Interviewer: A proline sits in a helix at this site, with lysines and arginines nearby. It belongs to our target, an ArsR/SmtB family transcription factor from Halobacteria.

The target sequence is: MTELPADEIFERHADLCQVLCNAKRQKMLYVLKDGERTVTDLAETTDIPQPTVSQHLRKMRDKGVVTKRTEGNRSYYTIRDDRLVEASMKIREVLFDTLEEEQTLGLEA

The starting design, a 76-residue minibinder, is: SMRRDFERRLGLYATSPKERGFLDYVLDSVDFEDYEEEDAEDQAPYFLDYVRKKGISEKIVREAIRILKELARRYN

In silico complex, binder last:
């Protein structure tokens, strides 16, 4: 017989996943997996405007996905828990398998 | 939509080609689907930097921030 956790756990899980369910935020996480970055670094690497990067970094920080440290006039962002990146990369593996399958079947389309 | 309302309202203040350039910059720089009031405060320095580099009055930034906050509350 399966006992379920409290509903609040599923709600909190869904809220965390919503932070990860955005193409720009996924792009930023992909860059951040290699080390800390400033807004300027992220904007240059991702080709996303600095105000947009700042907007999404705030959302990720508010939900505990990234942390911020300030040194002088610069703010550096890092991923708080690598398991969030690992989960995203697992989903990415599924995506690539699907795309390869579509390219093979795309000879029919 | 928040984007369309913002474009219309700030457009009333963007009377020169340079001010229209600022409007376009904001439209390209803001993700309106996820916008919250706190985002306007965080983005203000970038908007100020833009207008200062282009020689545009900072008054349009104040209007942009005000409108963004109002619309964030409406669409949130």
């Amino acid at each position: 017989m399966t006992e379920l956790p409290a509903d609040e756990i599923f709600e909190r899980h869904a809220d965390l996943c919503q932070v990860l369910c955005n193409a720009k935020r996924q792009k930023m996480l992909y860059v951040l997996k290699d080390g800390e970055r400033t807004v300027t670094d992220l904007a240059e690497t991702t080709d996303i405007p600095q105000p947009t990067v700042s907007q999404h970094l705030r959302k990720m920080r508010d939900k505990g996905v990234v942390t911020k440290r300030t040194e002088g006039n610069r703010s550096y962002y890092t991923i708080r828990d690598d398991r969030l990146v690992e989960a995203s990369m697992k989903i990415r593996e599924v995506l690539f398998d699907t795309l390869e399958e579509e390219q093979t079947l795309g000879l029919e389309a | 939509s928040m984007r369309r309302d913002f474009e219309r309202r700030l457009g009333l203040y963007a009377t020169s080609p340079k001010e229209r350039g600022f409007l376009d910059y904001v439209l390209d720089s803001v993700d309106f689907e996820d916008y919250e009031e706190e985002d306007a405060e965080d983005q203000a320095p970038y908007f100020l930097d833009y207008v200062r580099k282009k020689g545009i009055s900072e008054k349009i930034v104040r209007e942009a921030i005000r409108i963004l906050k109002e619309l964030a509350r409406r669409y949130n």

How do they meet?

Designer: Every structure and change in binding here is a computational prediction, not a measurement. The binder's Ser29, Gln43, Tyr46 and Phe47 gather around the target's Pro51. An acidic stretch, running through a binder loop into helix 3, faces the target's Lys24, Arg25, Arg58 and Lys59. Each trial mutates the best binder so far, the incumbent, and is compared with it.

Interviewer: What does S29Y do?

Designer: It is predicted to be strongly deleterious. Ser29, in binder helix 2, rests against the target's Pro51 and hydrogen bonds with its Thr52, partly backbone to backbone. Tyrosine leaves no reliable bound arrangement, perhaps because the chains run too close to admit a ring.

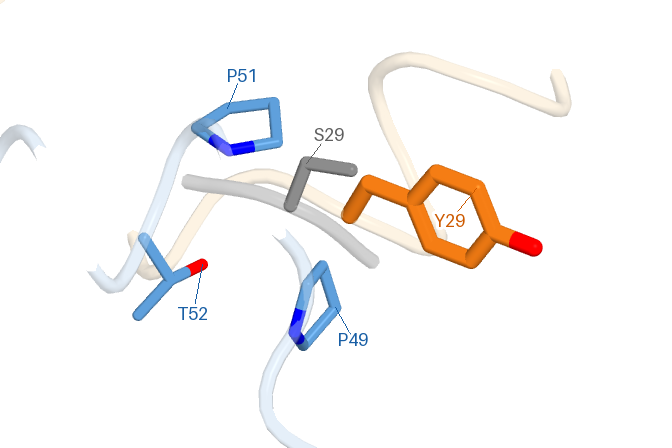
S29Y beside target Pro49, Pro51 and Thr52, with the old side chain gray, the new one orange and target residues blue. Each close-up shows one of several predicted models, with close polar atoms joined by dashes; some don't hold up in repeat predictions, and the text doesn't count them.

Interviewer: And E36D?

Designer: That is predicted to be neutral, so the incumbent stays. The shorter loop residue keeps its salt bridges to the target's Arg58 and Lys59 but stops packing against the arginine. Binder Asp42 gains a bridge to that arginine, while binder Gln43 loses its hydrogen bond to target Gln55. These shifts may cancel out.

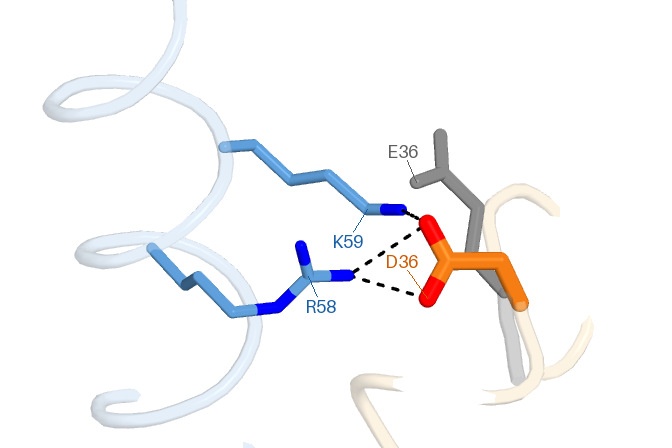
E36D with target Arg58 and Lys59.

Interviewer: How does F47V fare?

Designer: It ranks worse. Phe47, in binder helix 3, lies against the target's Pro51, which valine hardly reaches. Binder Tyr25 picks up packing on the proline, and binder Asp42 engages the target's Ser54 and Arg58, but apparently these do not make up for the ring.

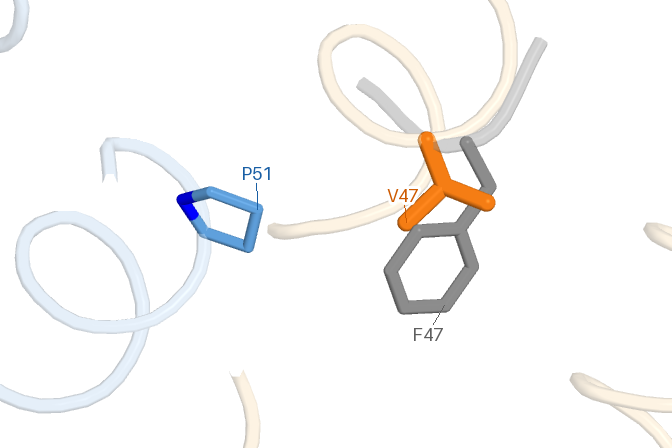
F47V with target Pro51.

Interviewer: What about S29F+Q43M?

Designer: The modelled interaction gets much weaker. Both original residues combine packing on the target's Pro51 with hydrogen bonds, and the variant has no trustworthy placement. Either mutation could be responsible, though phenylalanine resembles the tyrosine already tried at 29.

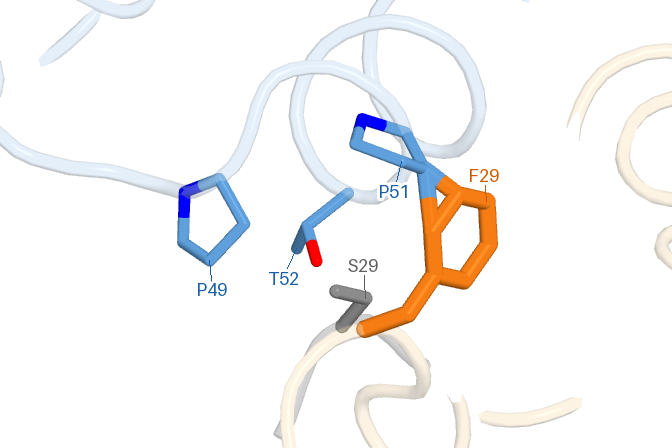
S29F with target Pro49, Pro51 and Thr52.

Interviewer: What happens with Y25K?

Designer: It is expected to hurt. Tyr25, in binder helix 2, only grazes the target's Pro51, and lysine makes no lasting contact. The binder also loses Asp34's backbone hydrogen bond and Asp39's salt bridge to target Lys59. Added positive charge may be unwelcome near this basic surface.

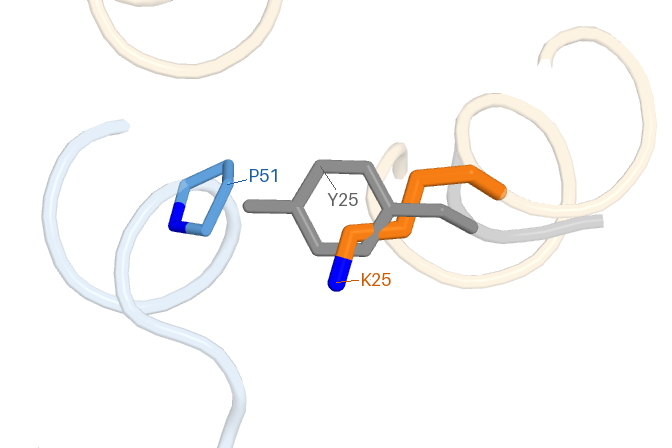
Y25K with target Pro51.

Interviewer: And S29W?

Designer: It ranks far worse. The serine's close fit against the target's Pro51 and Thr52 gives way to a complex too uncertain to interpret. Every aromatic tried here accompanies a large drop, which suggests a lack of room.

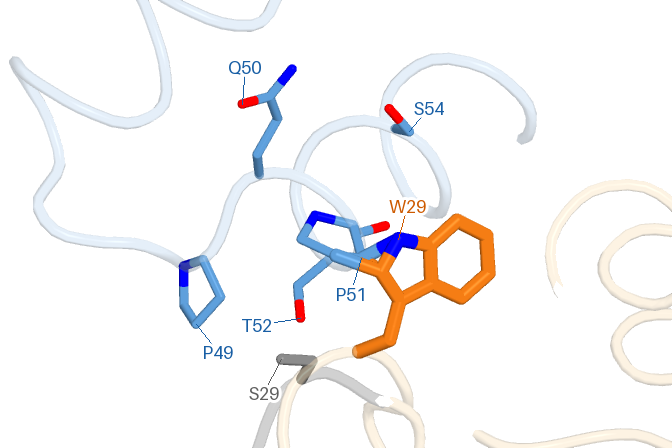
S29W with target Pro49, Gln50, Pro51, Thr52 and Ser54.

Interviewer: What comes of D5E+D28K?

Designer: The pair ranks about the same and is not kept. Position 5, in binder helix 1, has no steady contact either way, and position 28, in helix 2, just brushes the target's Pro49 and Thr52 with either charge. Some contacts with the target's His56 and Lys59 lapse elsewhere, at no evident cost.

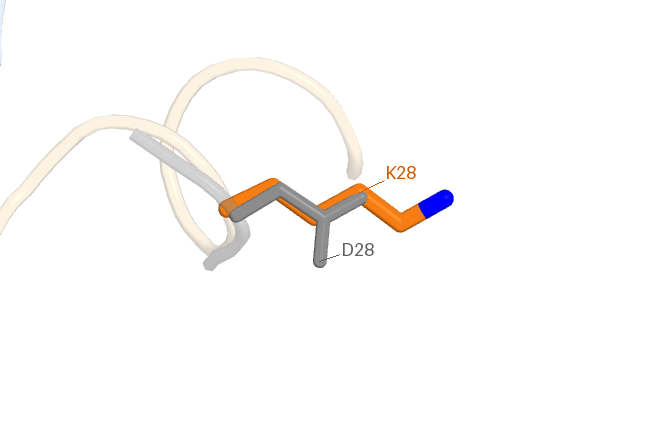
D28K, with no target residue near enough to be drawn.

Interviewer: How about D42Y+Q43Y?

Designer: It is predicted to diminish binding. In binder helix 3, Asp42 lightly touches the target's Ser54 and Arg58, while Gln43 hydrogen bonds to the target's Gln55 and Pro51 backbone. With both tyrosines the binder cannot be placed reliably. Crowding is plausible, but their effects cannot be separated.

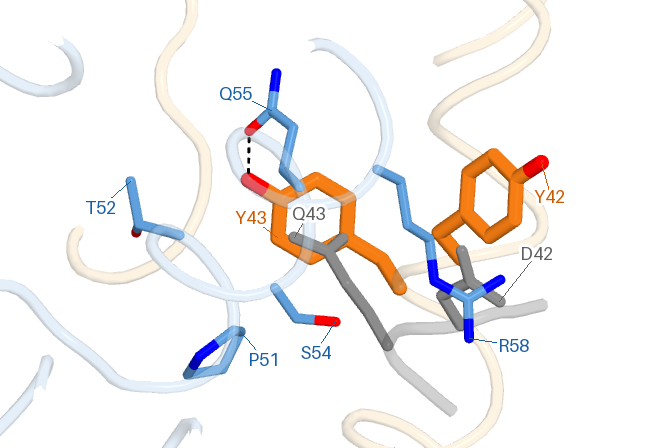
D42Y+Q43Y with target Pro51, Thr52, Ser54, Gln55 and Arg58.

Interviewer: What does Q43R do?

Designer: It is expected to hurt badly. No dependable contacts replace those of the glutamine with the target's Pro51 and Gln55. A long, positive side chain probably suits neither the space beside the proline nor the basic surface beyond.

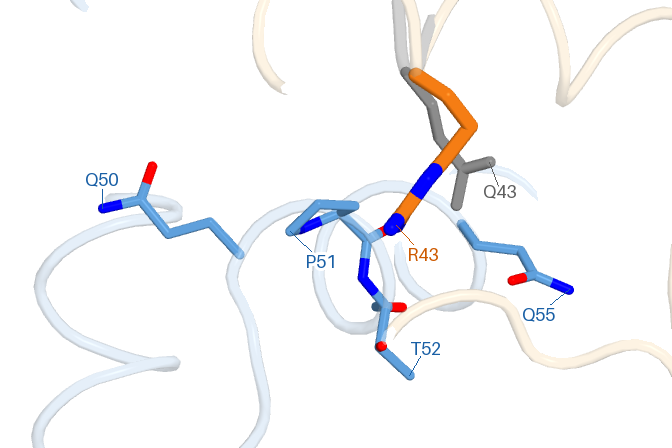
Q43R laid onto the earlier design's pose, with target Gln50, Pro51, Thr52 and Gln55.

Interviewer: And Q43W?

Designer: That ranks worse than the incumbent, and again the bound arrangement is uncertain. Tryptophan could in principle stack on a proline, but it may be too large for the place glutamine fills against the target's Pro51.

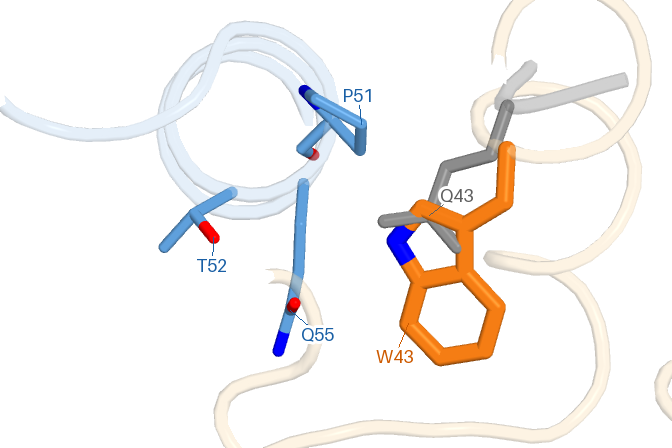
Q43W with target Pro51, Thr52 and Gln55.

Interviewer: What about L12K+Q43L?

Designer: It is predicted to boost binding and becomes the incumbent. Binder Leu43 gives up glutamine's hydrogen bonds but stays against the target's Pro51. The binder's Asp39 now hydrogen bonds to target Gln55 and its Asp31 to target Asn22, while its Asp42 forms a salt bridge with target Arg58. Packing by the binder's Tyr35, Glu38 and Phe47 drops away.

A medium-sized hydrophobic side chain plausibly suits the proline's nonpolar ring. Position 12, in binder helix 1, has no lasting target contact before or after, but neither mutation is tested alone, so the credit belongs to the pair.

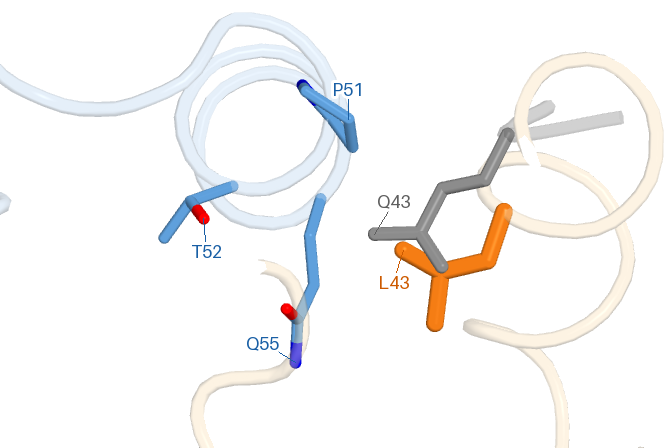
Q43L with target Pro51, Thr52 and Gln55.

Interviewer: How does D42E fare?

Designer: The modelled interaction gets stronger, and the mutation is carried forward. Aspartate packs and forms a salt bridge with the target's Arg58. Glutamate retains the packing without the bridge, and both touches and hydrogen bonds to the target's Ser54. Binder Glu38 returns to the arginine, while binder Asp31 lets go of target Asn22. The extra methylene probably gives useful reach.

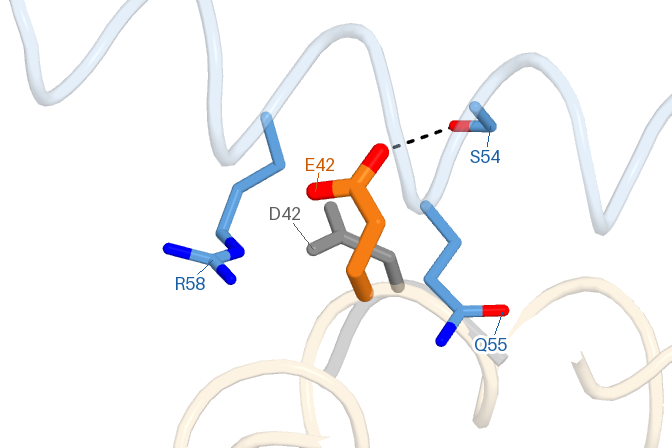
D42E with target Ser54, Gln55 and Arg58.

Interviewer: And D39Q?

Designer: It is predicted to be highly deleterious. Asp39, in binder helix 3, packs and hydrogen bonds with the target's Gln55 and pairs with its Arg58. Glutamine yields no convincing complex. Its lack of charge, its greater length or both may undo that link.

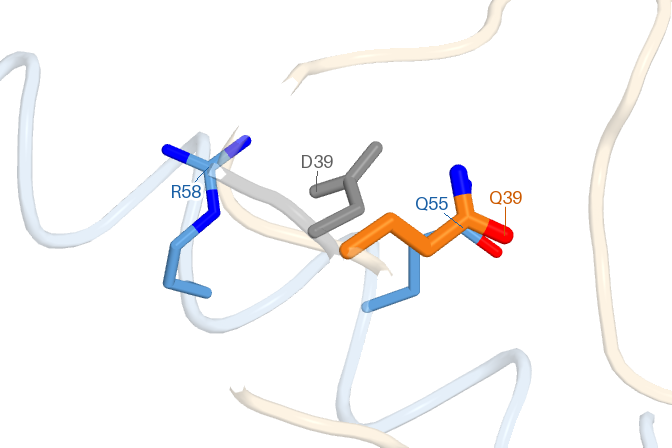
D39Q laid onto the earlier design's pose, with target Gln55 and Arg58.

Interviewer: What happens with E36Q?

Designer: It ranks worse. The salt bridges to the target's Arg58 and Lys59 give way to a hydrogen bond with the arginine, though packing on the lysine survives and binder Asp34 adds to it. Since aspartate is tolerated here in the starting design, charge seems to matter more than length.

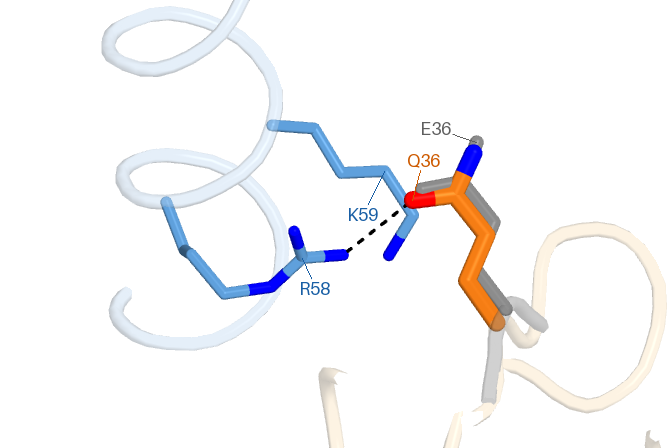
E36Q with target Arg58 and Lys59.

Interviewer: What about E38R+R62E?

Designer: The modelled interaction gets weaker. Glu38, in binder helix 3, leans on the target's Arg58. Arginine gains a salt bridge to the target's Asp62 but brings like charge close to that Arg58, which may outweigh the gain. The binder's own position 62, in helix 4, makes no steady target contact, yet it could contribute too.

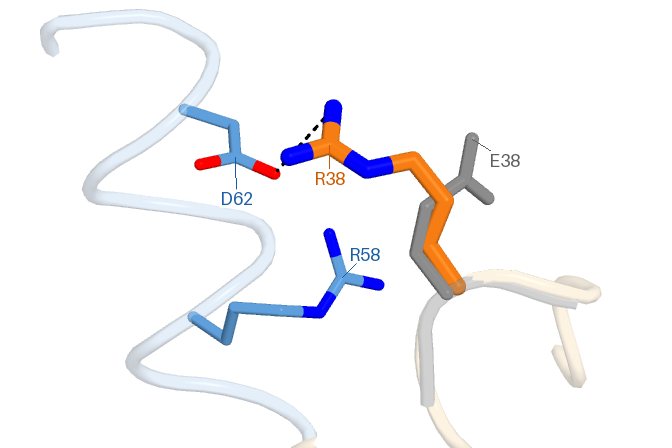
E38R with target Arg58 and Asp62.

Interviewer: And D34Q?

Designer: It is predicted to be beneficial and joins the incumbent. This loop residue trades salt bridges with the target's Arg25 and Lys59 for a hydrogen bond to that arginine and packing on target His56, which binder Asp31 stops packing against. Reaching the histidine may be worth more here than charge, since salt bridges exposed to water often contribute little.

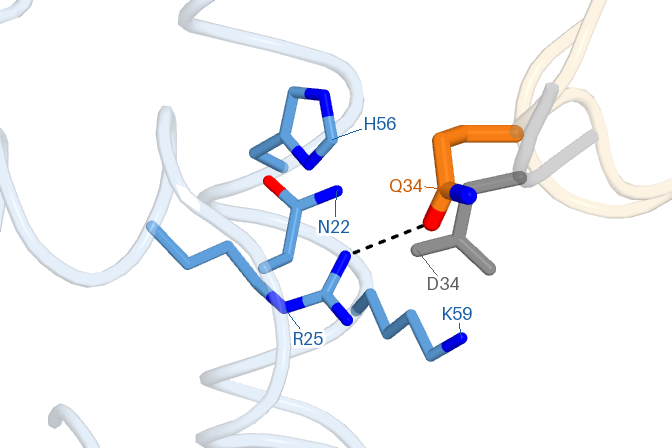
D34Q with target Asn22, Arg25, His56 and Lys59.

Interviewer: What does Y25K do in this incumbent?

Designer: It again ranks worse. The tyrosine's faint touch on the target's Pro51 disappears, this time with no losses elsewhere, so the contacts explain little. The ring might support the binder's fold, or the positive charge might be unfavorable.

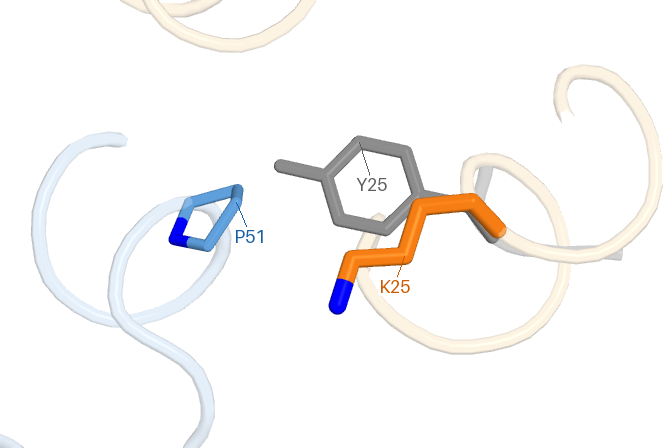
Y25K with target Pro51.

Interviewer: How about D28A+D31T?

Designer: It is predicted to diminish binding sharply. Position 28 stays on the fringe. In the binder loop, Thr31 keeps the hydrogen bonds to the target's Gln55 and His56 and packs against the histidine, but loses the salt bridge to target Lys24. Also gone are binder Ser29's backbone-to-backbone bond with target Thr52 and some packing by the binder's Gln34 and Glu36. The lost bridge is a likely factor, though neither mutation is isolated.

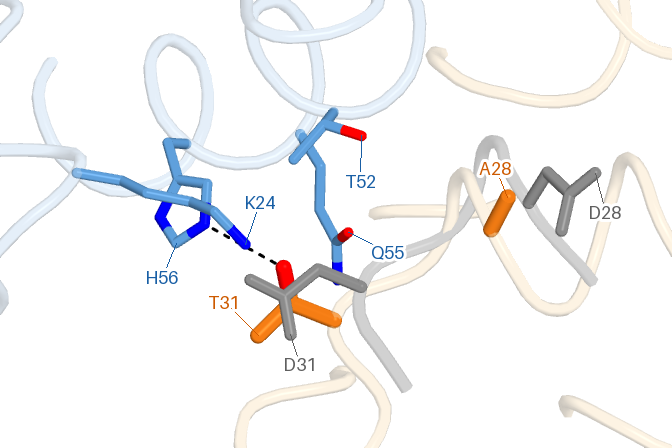
D28A+D31T with target Lys24, Thr52, Gln55 and His56.

Interviewer: And Q34Y+E36Q?

Designer: That ranks far worse. Binder Tyr34 still lies against the target's His56 but lacks the hydrogen bond to its Arg25. Binder Gln36 offers only a hydrogen bond to target Arg58, in place of packing and salt bridges with the target's Arg58 and Lys59. E36Q alone is already expected to hurt, and the tyrosine may add to the cost.

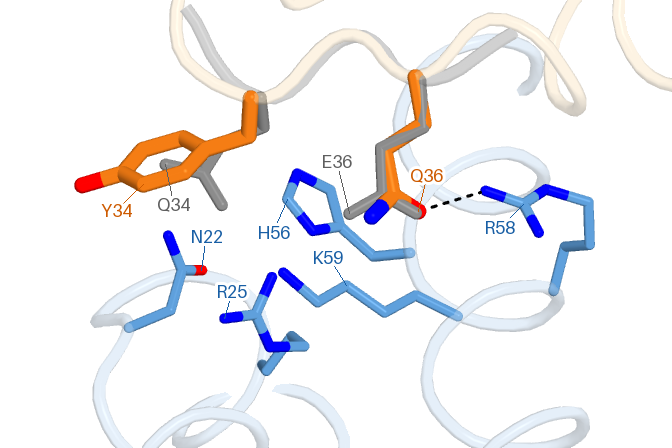
Q34Y+E36Q with target Asn22, Arg25, His56, Arg58 and Lys59.

Interviewer: Which design comes out best overall?

Designer: The one carrying L12K+D34Q+D42E+Q43L. It ranks far better than the start, and its interface is predicted with confidence.

Its sequence is: SMRRDFERRLGKYATSPKERGFLDYVLDSVDFEQYEEEDAEELAPYFLDYVRKKGISEKIVREAIRILKELARRYN

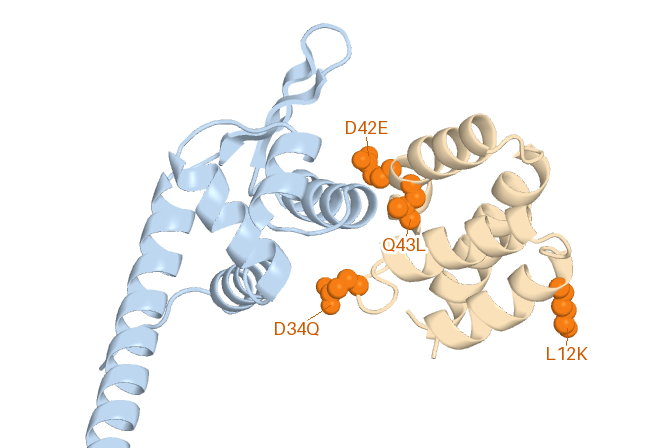
The whole final complex, with the target pale blue, the binder pale orange and side chains that differ from the start as orange spheres.

Interviewer: So what does this target want from a binder?

Designer: Around the target's Pro51, the predictions favor a close fit: a small serine at binder position 29, whose backbone meets target Thr52, and a moderate hydrophobic residue such as leucine at 43. Binder Tyr46, never varied, covers the target's Gln50, Pro51 and Ser54.

Across the basic surface, they favor acids at particular binder positions: 31 for target Lys24, 36 for target Arg58 and Lys59, and 39 for target Gln55 and Arg58. The binder's Glu38 and Glu42 also lie against that arginine, and in the final model Glu42 forms a salt bridge with target Arg61. At binder position 34, the preference is for neutral glutamine, reaching the target's Arg25 and His56.

Within the binder, the predictions argue against aromatics at 29, arginine or large rings at 43, and removing the charge at 36 or 39, and probably at 31. They also disfavor lysine for Tyr25, valine for Phe47 and, more tentatively, a positive charge at 38 beside the target's Arg58.